Q: The target is a glyoxalase/bleomycin resistance protein/dioxygenase from Streptococcus gallolyticus: MKSISQIMLYVEDTEKCATFWVEKIGFTLKQTMLGPAETTAFVLVPQADSETAIVLLNKRAVAEYSPEVNLETPSLMFSCDDVKQTRENLTRLGVVVGDIVQIGNVLTCNFCDPEGHYFAFSESK

The starting binder is a nanobody: QVQLQESGGGLVQAGGSLRLSCAASGSIRIRRESGWYRQAPGKQRELLASINILLKTKYADSVKDRFTISRDNAKNTVYLQINSLKPEDTAVYYCNSDIRDEDGEDGDYWGQGTQVTVSS

Structure prediction before any mutation:
């Protein structure tokens, strides 16, 4: 094993969620793929050369074709340069965000996708 | 200031191919829907193809089997591959993009155009 190449997020509306990640969070759509039941999966990266992608998959199609798969949303922490600035930018774009919380020496903040899934970001060194 | 610049046009024999490019420069935060248009002398500007932020494409029936729109988000460039060219494809080709700049202002931008001339 070398690294995590893909993290699957199972969502009800892949187009709406992909638009959110690109327009609001600032990810780049790397490619589309054919998912189960002829659905479209979206491969999203924070930067063009990122080793790890988020893949948005249709939750209902995956449930039908692969009933053993855990469809719950994982807890993900993203890195950013400036938590306060990032929160301000997301707020201006209409993203639902939480309060900034300090955990040890690290500032963190969460945000919500269009389907009520929460994710967090923190400052990288 | 955002600018769009087309390139890749020129003179080509019938049956040939060209790849048109539309590079965006300036203070760009998001390049949303983009399209390729053409205008022959004395005719109205015609939409040929569009591609949205999710890479979903649409084509005019007249070019559906011969033209392919694509985009490279890393290079801020939108492409039109034009194959099996015919003399009636002779026109100035323009790109258009809906762009949000770094100040958060939305704008509809056009390039200056690139000439495609198809000889028989």
């Amino acid at each position: 094993m070398k690294s995590i190449s893909q993290i699957m997020l199972y969502v009800e509306d892949t187009e709406k969620c992909a638009t959110f990640w690109v327009e609001k969070i600032g990810f780049t759509l790397k490619q589309t793929m054919l998912g189960p039941a002829e659905t479209t999966a979206f491969v999203l990266v924070p930067q063009a050369d990122s080793e790890t992608a988020i893949v948005l998959l249709n939750k209902r199609a995956v449930a039908e074709y692969s009933p053993e798969v855990n469809l719950e949303t994982p807890s993900l922490m993203f890195s950013c340069d400036d938590v306060k600035q990032t929160r301000e930018n997301l707020t201006r774009l209409g993203v639902v965000v939480g309060d900034i919380v300090q955990i040890g020496n690290v500032l963190t903040c969460n945000f919500c996708d269009p389907e009520g899934h929460y994710f967090a970001f923190s400052e990288s060194k | 200031q955002v600018q769009l610049q087309e390139s890749g046009g020129g003179l080509v024999q019938a049956g040939g191919s060209l790849r048109l490019s539309c590079a965006a420069s300036g203070s760009i935060r998001i390049r949303r829907e983009s399209g390729w248009y053409r205008q022959a002398p004395g005719k109205q500007r015609e939409l040929l193809a569009s591609i949205n932020i999710l890479l979903k494409t649409k084509y005019a029936d007249s070019v559906k089997d011969r033209f392919t729109i694509s985009r490279d988000n890393a290079k801020n460039t939108v492409y039109l591959q034009i194959n099996s060219l015919k003399p009636e494809d002779t026109a100035v080709y323009y790109c258009n993009s809906d762009i949000r700049d770094e100040d958060g202002e939305d704008g509809d931008y056009w390039g200056q155009g690139t000439q495609v001339t198809v000889s028989s």

Where do they meet?

A: Numbering runs sequentially along each chain, without an antibody scheme. The binder's CDR1 and CDR2 lie against helical target residues E15, A18, V22 and E23 and strand residues L29 and F42. Binder K56 forms a salt bridge with target E15, while framework N73 touches target T28 and hydrogen-bonds to the backbone of target L29. All structures and binding effects here are computed, not measured.

Q: Binder L54, in CDR2, rests on target E15, A18 and F42. Is L54K expected to increase affinity?

A: No; a decrease is expected. The variant has no reliable placement, probably because a charge suits the nonpolar patch at target A18 and F42 poorly.

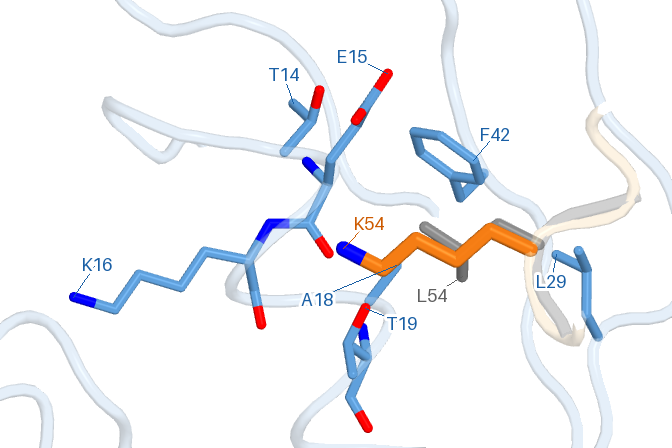
L54K laid onto the earlier pose, with the old side chain gray, the new one orange and target residues, including E15, A18 and F42, blue. The close-ups each come from a single predicted structure, whose polar contacts are dashed; a bond that most other predictions lack is treated as absent in the text.

Q: Binder R100, in CDR3, grazes target L93. Is predicted binding with R100I tighter, looser or the same?

A: About the same. Isoleucine finds no lasting contact, so the starting sequence remains the working design.

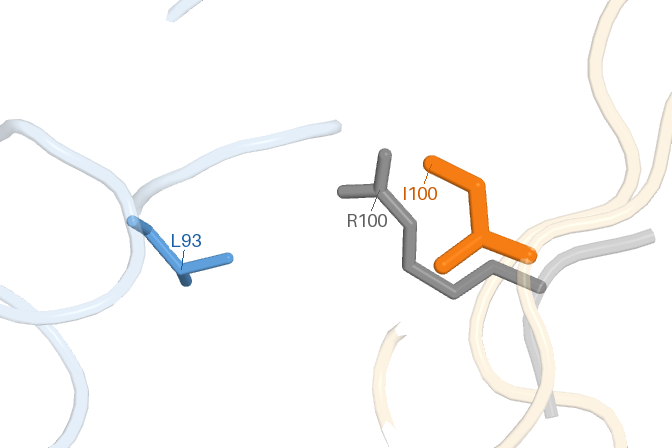
R100I beside target L93.

Q: Binder L55, in CDR2, leans on target L29. What's the predicted binding outcome of L55R?

A: A reduction. The docking becomes uncertain, perhaps because arginine's length or positive charge fits badly beside this strand.

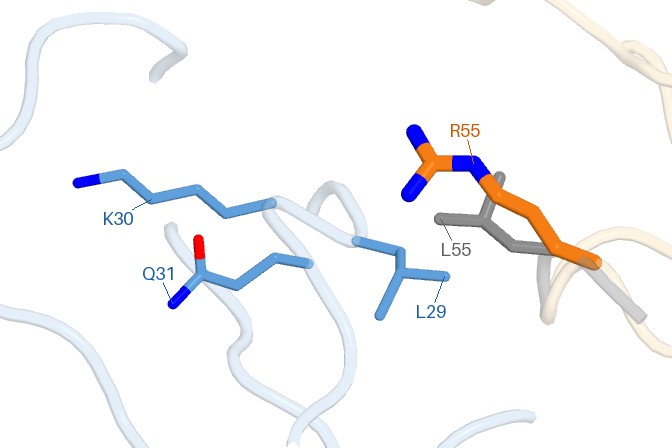
L55R with target L29, K30 and Q31.

Q: Binder I53 contacts target V22 and E23, next to those two leucines. Should I53R+L54Y+L55Y raise affinity?

A: No; a decrease is expected, and no dependable complex emerges. Three larger side chains may crowd CDR2, but none can be blamed individually.

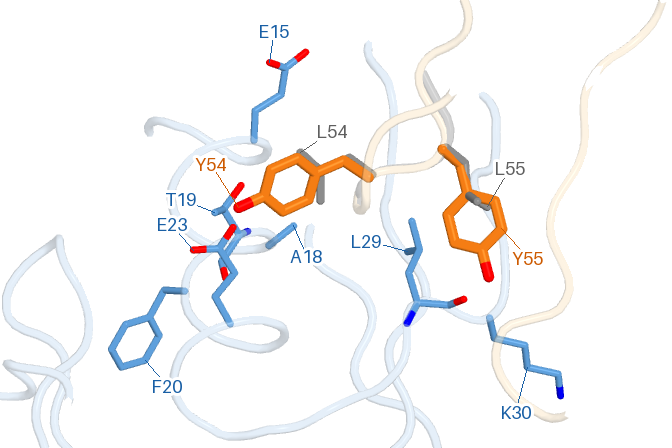
L54Y+L55Y laid onto the earlier pose, near target E15, A18 and L29.

Q: What's the verdict on I53S alone, replacing that isoleucine against target V22 and E23?

A: Predicted binding is about the same, so I53 stays. Serine touches and hydrogen-bonds to target E23. Binder I30 gains target V22, binder R32 meets target E23, and binder R100 bonds to that glutamate's backbone. Binder N73 loses its strand contacts, which may cancel the gains.

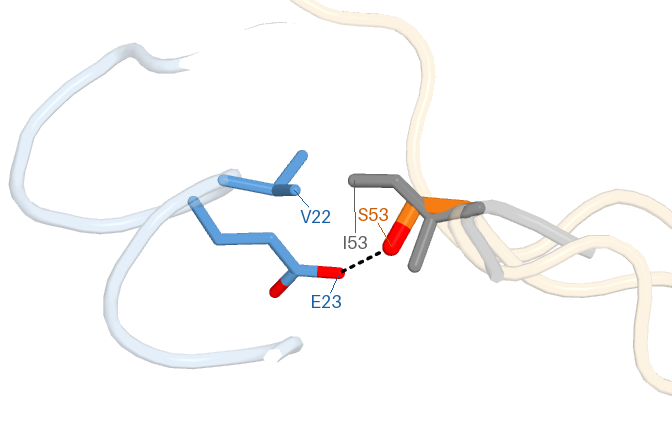
I53S with target V22 and E23.

Q: And what does I53E do at the same spot?

A: It reduces predicted binding, leaving no settled arrangement. Repulsion from target E23 is a plausible cause.

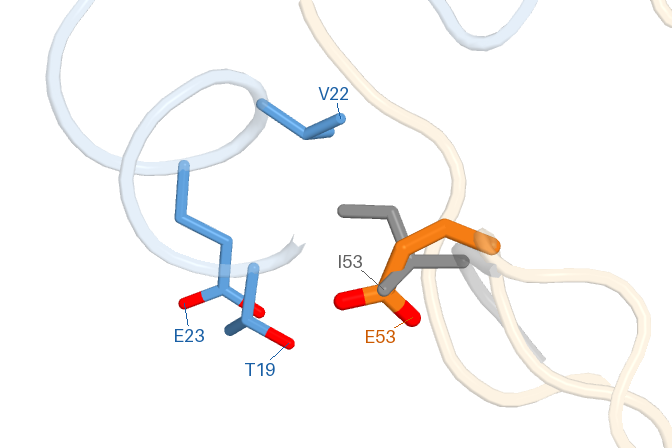
I53E with target T19, V22 and E23.

Q: Binder I30, in CDR1, sits against target E23. Is I30R expected to increase affinity?

A: No; a decrease is expected. Despite the opposite charge nearby, the binder cannot be placed reliably. Arginine may be too large here.

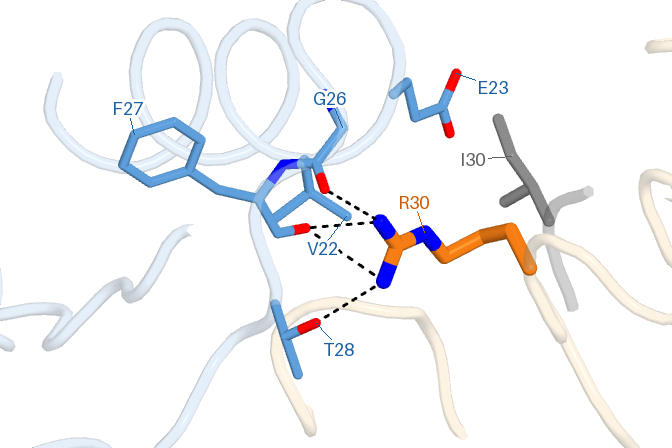
I30R with target V22, E23 and G26.

Q: Give a verdict on I30V, at that same contact: tighter, looser or the same?

A: Tighter, as modelled, and it enters the working design. Valine only brushes target V22 and E23, so the contacts don't explain the gain. A smaller side chain may let the loop sit more comfortably.

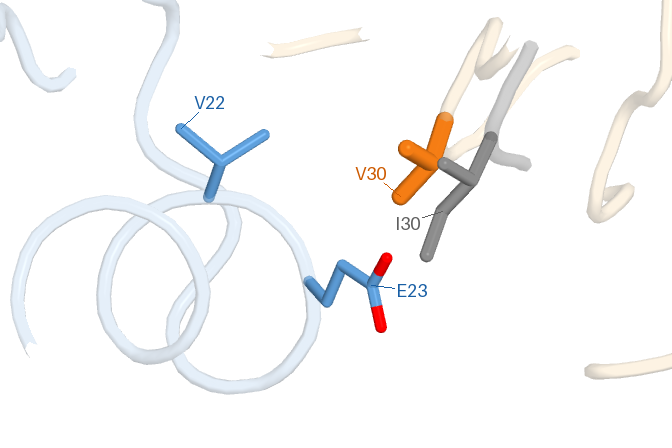
I30V with target V22 and E23.

Q: Binder R32, in CDR1, skims target E23, while L54 and L55 cover target E15, A18, F42 and L29. What's the outcome of R32Y+L54Y+L55G?

A: A large reduction in predicted binding, with no trustworthy pose. Losing both leucines may strip away nonpolar contact, though the three effects can't be separated.

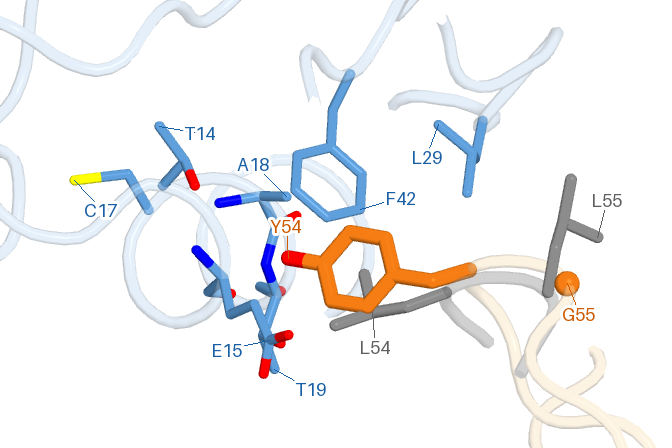
L54Y+L55G laid onto the earlier pose, near target A18, L29 and F42.

Q: Binder R29, in CDR1, just reaches target L93. Is R29F expected to increase affinity?

A: Yes, a large increase is expected, and it carries forward. The ring lies against target K24, G26 and L93. Binder R100 also settles onto L93, though close to the like charge of target K24. Phenylalanine probably covers nonpolar surface while removing a positive charge near that lysine.

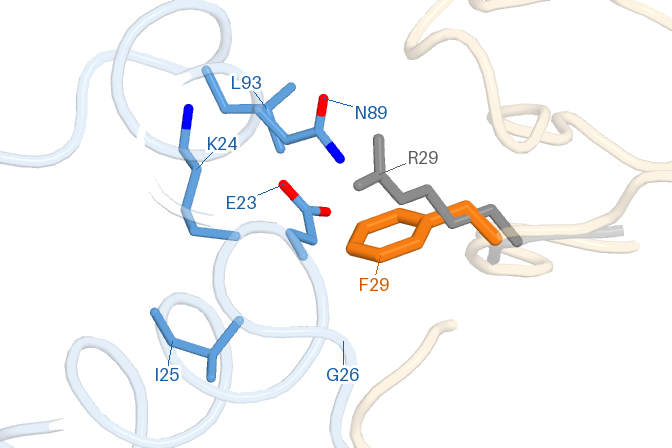
R29F with target K24, G26 and L93.

Q: With that ring on target K24, G26 and L93, is F29N tighter, looser or the same?

A: Far looser in the prediction, so F29 stays. Asparagine holds no stable contact, and binder R32 loses a salt bridge with target E23. A small polar group apparently cannot replace the ring's surface.

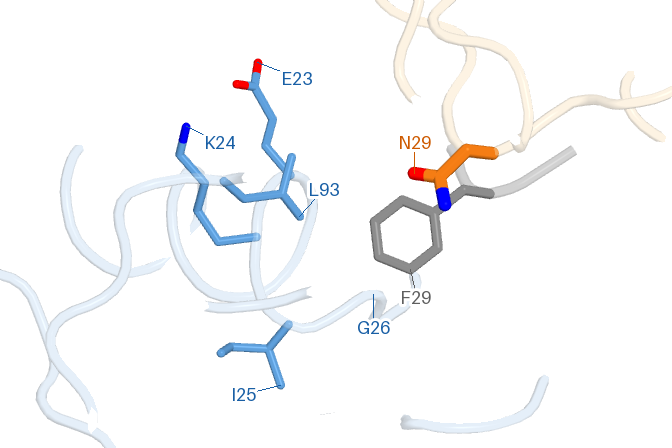
F29N with target K24, G26 and L93.

Q: Binder I53 now touches target T19, V22 and E23. What's the outcome of I53S in this background?

A: No meaningful shift is predicted, and the working design keeps I53. Serine hydrogen-bonds to target E23, binder V30 and R32 close onto that glutamate, and binder R100 is no longer near target K24. These changes may just offset the lost isoleucine contacts.

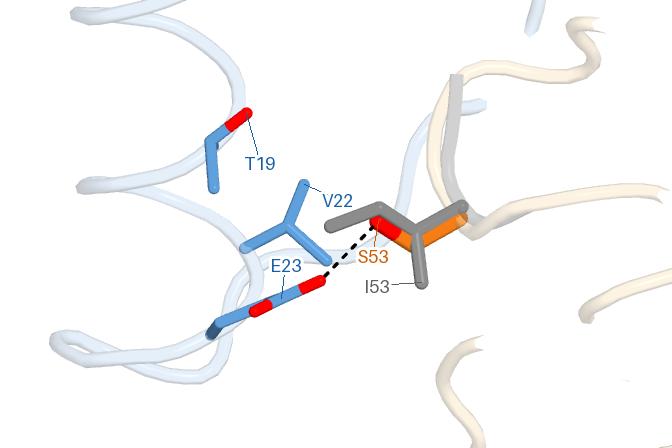
I53S with target T19, V22 and E23.

Q: Binder G104, in CDR3, has no persistent partner. Is G104L expected to increase affinity?

A: Yes, an increase is expected, and it is kept. Leucine reaches target N89, R92 and L93, and binder E105 gains a salt bridge with target R92. Extending the interface along this helix likely accounts for the gain.

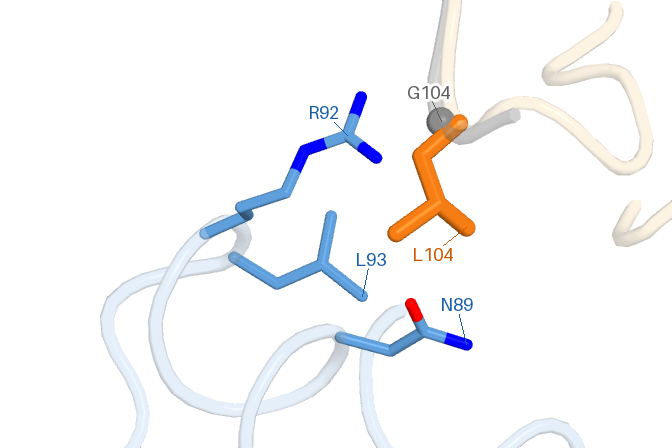
G104L with target N89, R92 and L93.

Q: Binder L54 still covers target E15, A18 and F42. What's the verdict on L54D?

A: Far looser predicted binding, without a credible docked structure. Aspartate probably sacrifices nonpolar contact and repels target E15 as well.

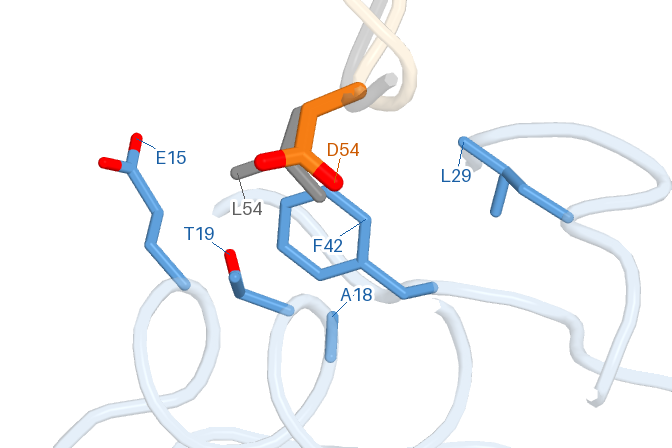
L54D laid onto the earlier pose, near target E15, A18 and F42.

Q: Binder V30 lightly touches target V22 and E23. What's the outcome of V30L?

A: A large predicted reduction, and the placement becomes uncertain. Valine also beats isoleucine and arginine, suggesting limited room. Leucine is the same size as isoleucine, which does dock, so branching may matter too.

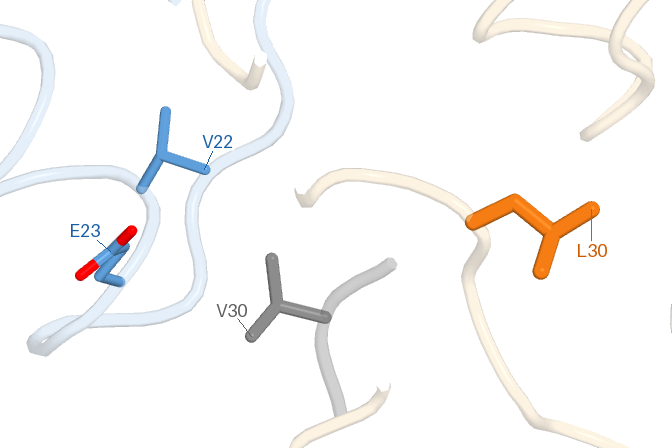
V30L laid onto the earlier pose, near target V22 and E23.

Q: Binder I53 meets target T19, V22 and E23, L55 meets target L29, and L104 meets target N89, R92 and L93. Is I53S+L55E+L104R expected to increase affinity?

A: Yes, an increase is expected, and all three are kept. Serine touches and hydrogen-bonds to target E23, while E55 and R104 retain their predecessors' partners, presumably through their carbon chains. Binder F29 gains contact with target K24 but leaves L93, binder V30 settles on target E23, and binder N73 loses its strand contacts. No single substitution can take credit for this step, and I53S alone is neutral in both earlier backgrounds.

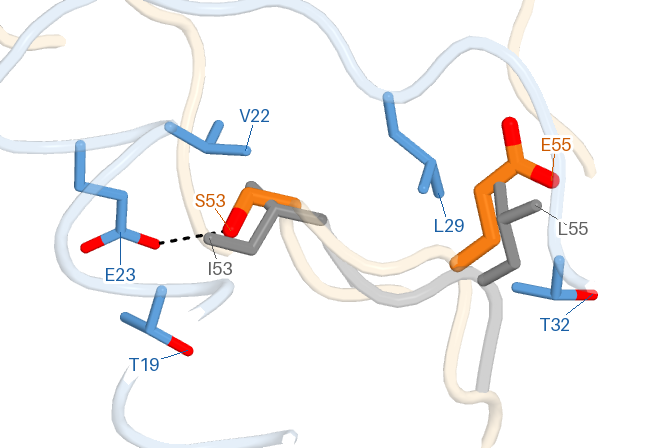
I53S+L55E with target T19, V22, E23 and L29.

Q: Which design comes out best overall?

A: The one carrying R29F+I30V+I53S+L55E+G104R, predicted to bind far better than the start, with a confidently modelled interface: QVQLQESGGGLVQAGGSLRLSCAASGSIFVRRESGWYRQAPGKQRELLASINSLEKTKYADSVKDRFTISRDNAKNTVYLQINSLKPEDTAVYYCNSDIRDEDREDGDYWGQGTQVTVSS

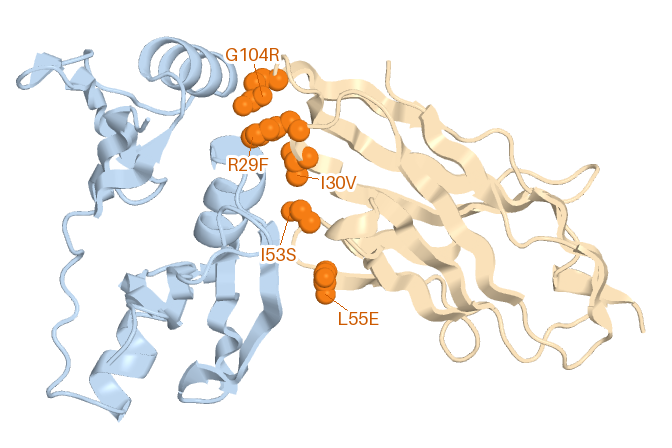
The final complex, target pale blue and binder pale orange, with side chains that differ from the start as orange spheres.

Q: What does this target want from a binder?

A: The predictions favor an aromatic ring at binder position 29 against target K24 and G26, a compact valine at 30, and leucine at 54 over target A18 and F42. Polar contacts accompany these: binder R32, S53 and R100 engage target E23, and binder K56 pairs with target E15. Position 53 accepts isoleucine or serine. Position 104 does better with a side chain reaching target N89, R92 and L93, and 55 needs to fit against target L29. Leucine serves at both, as do R104 and E55 in combination with S53.

The predictions disfavor charge at binder position 54, glutamate at 53, arginine at 55, asparagine or arginine at 29, and side chains larger than valine at 30.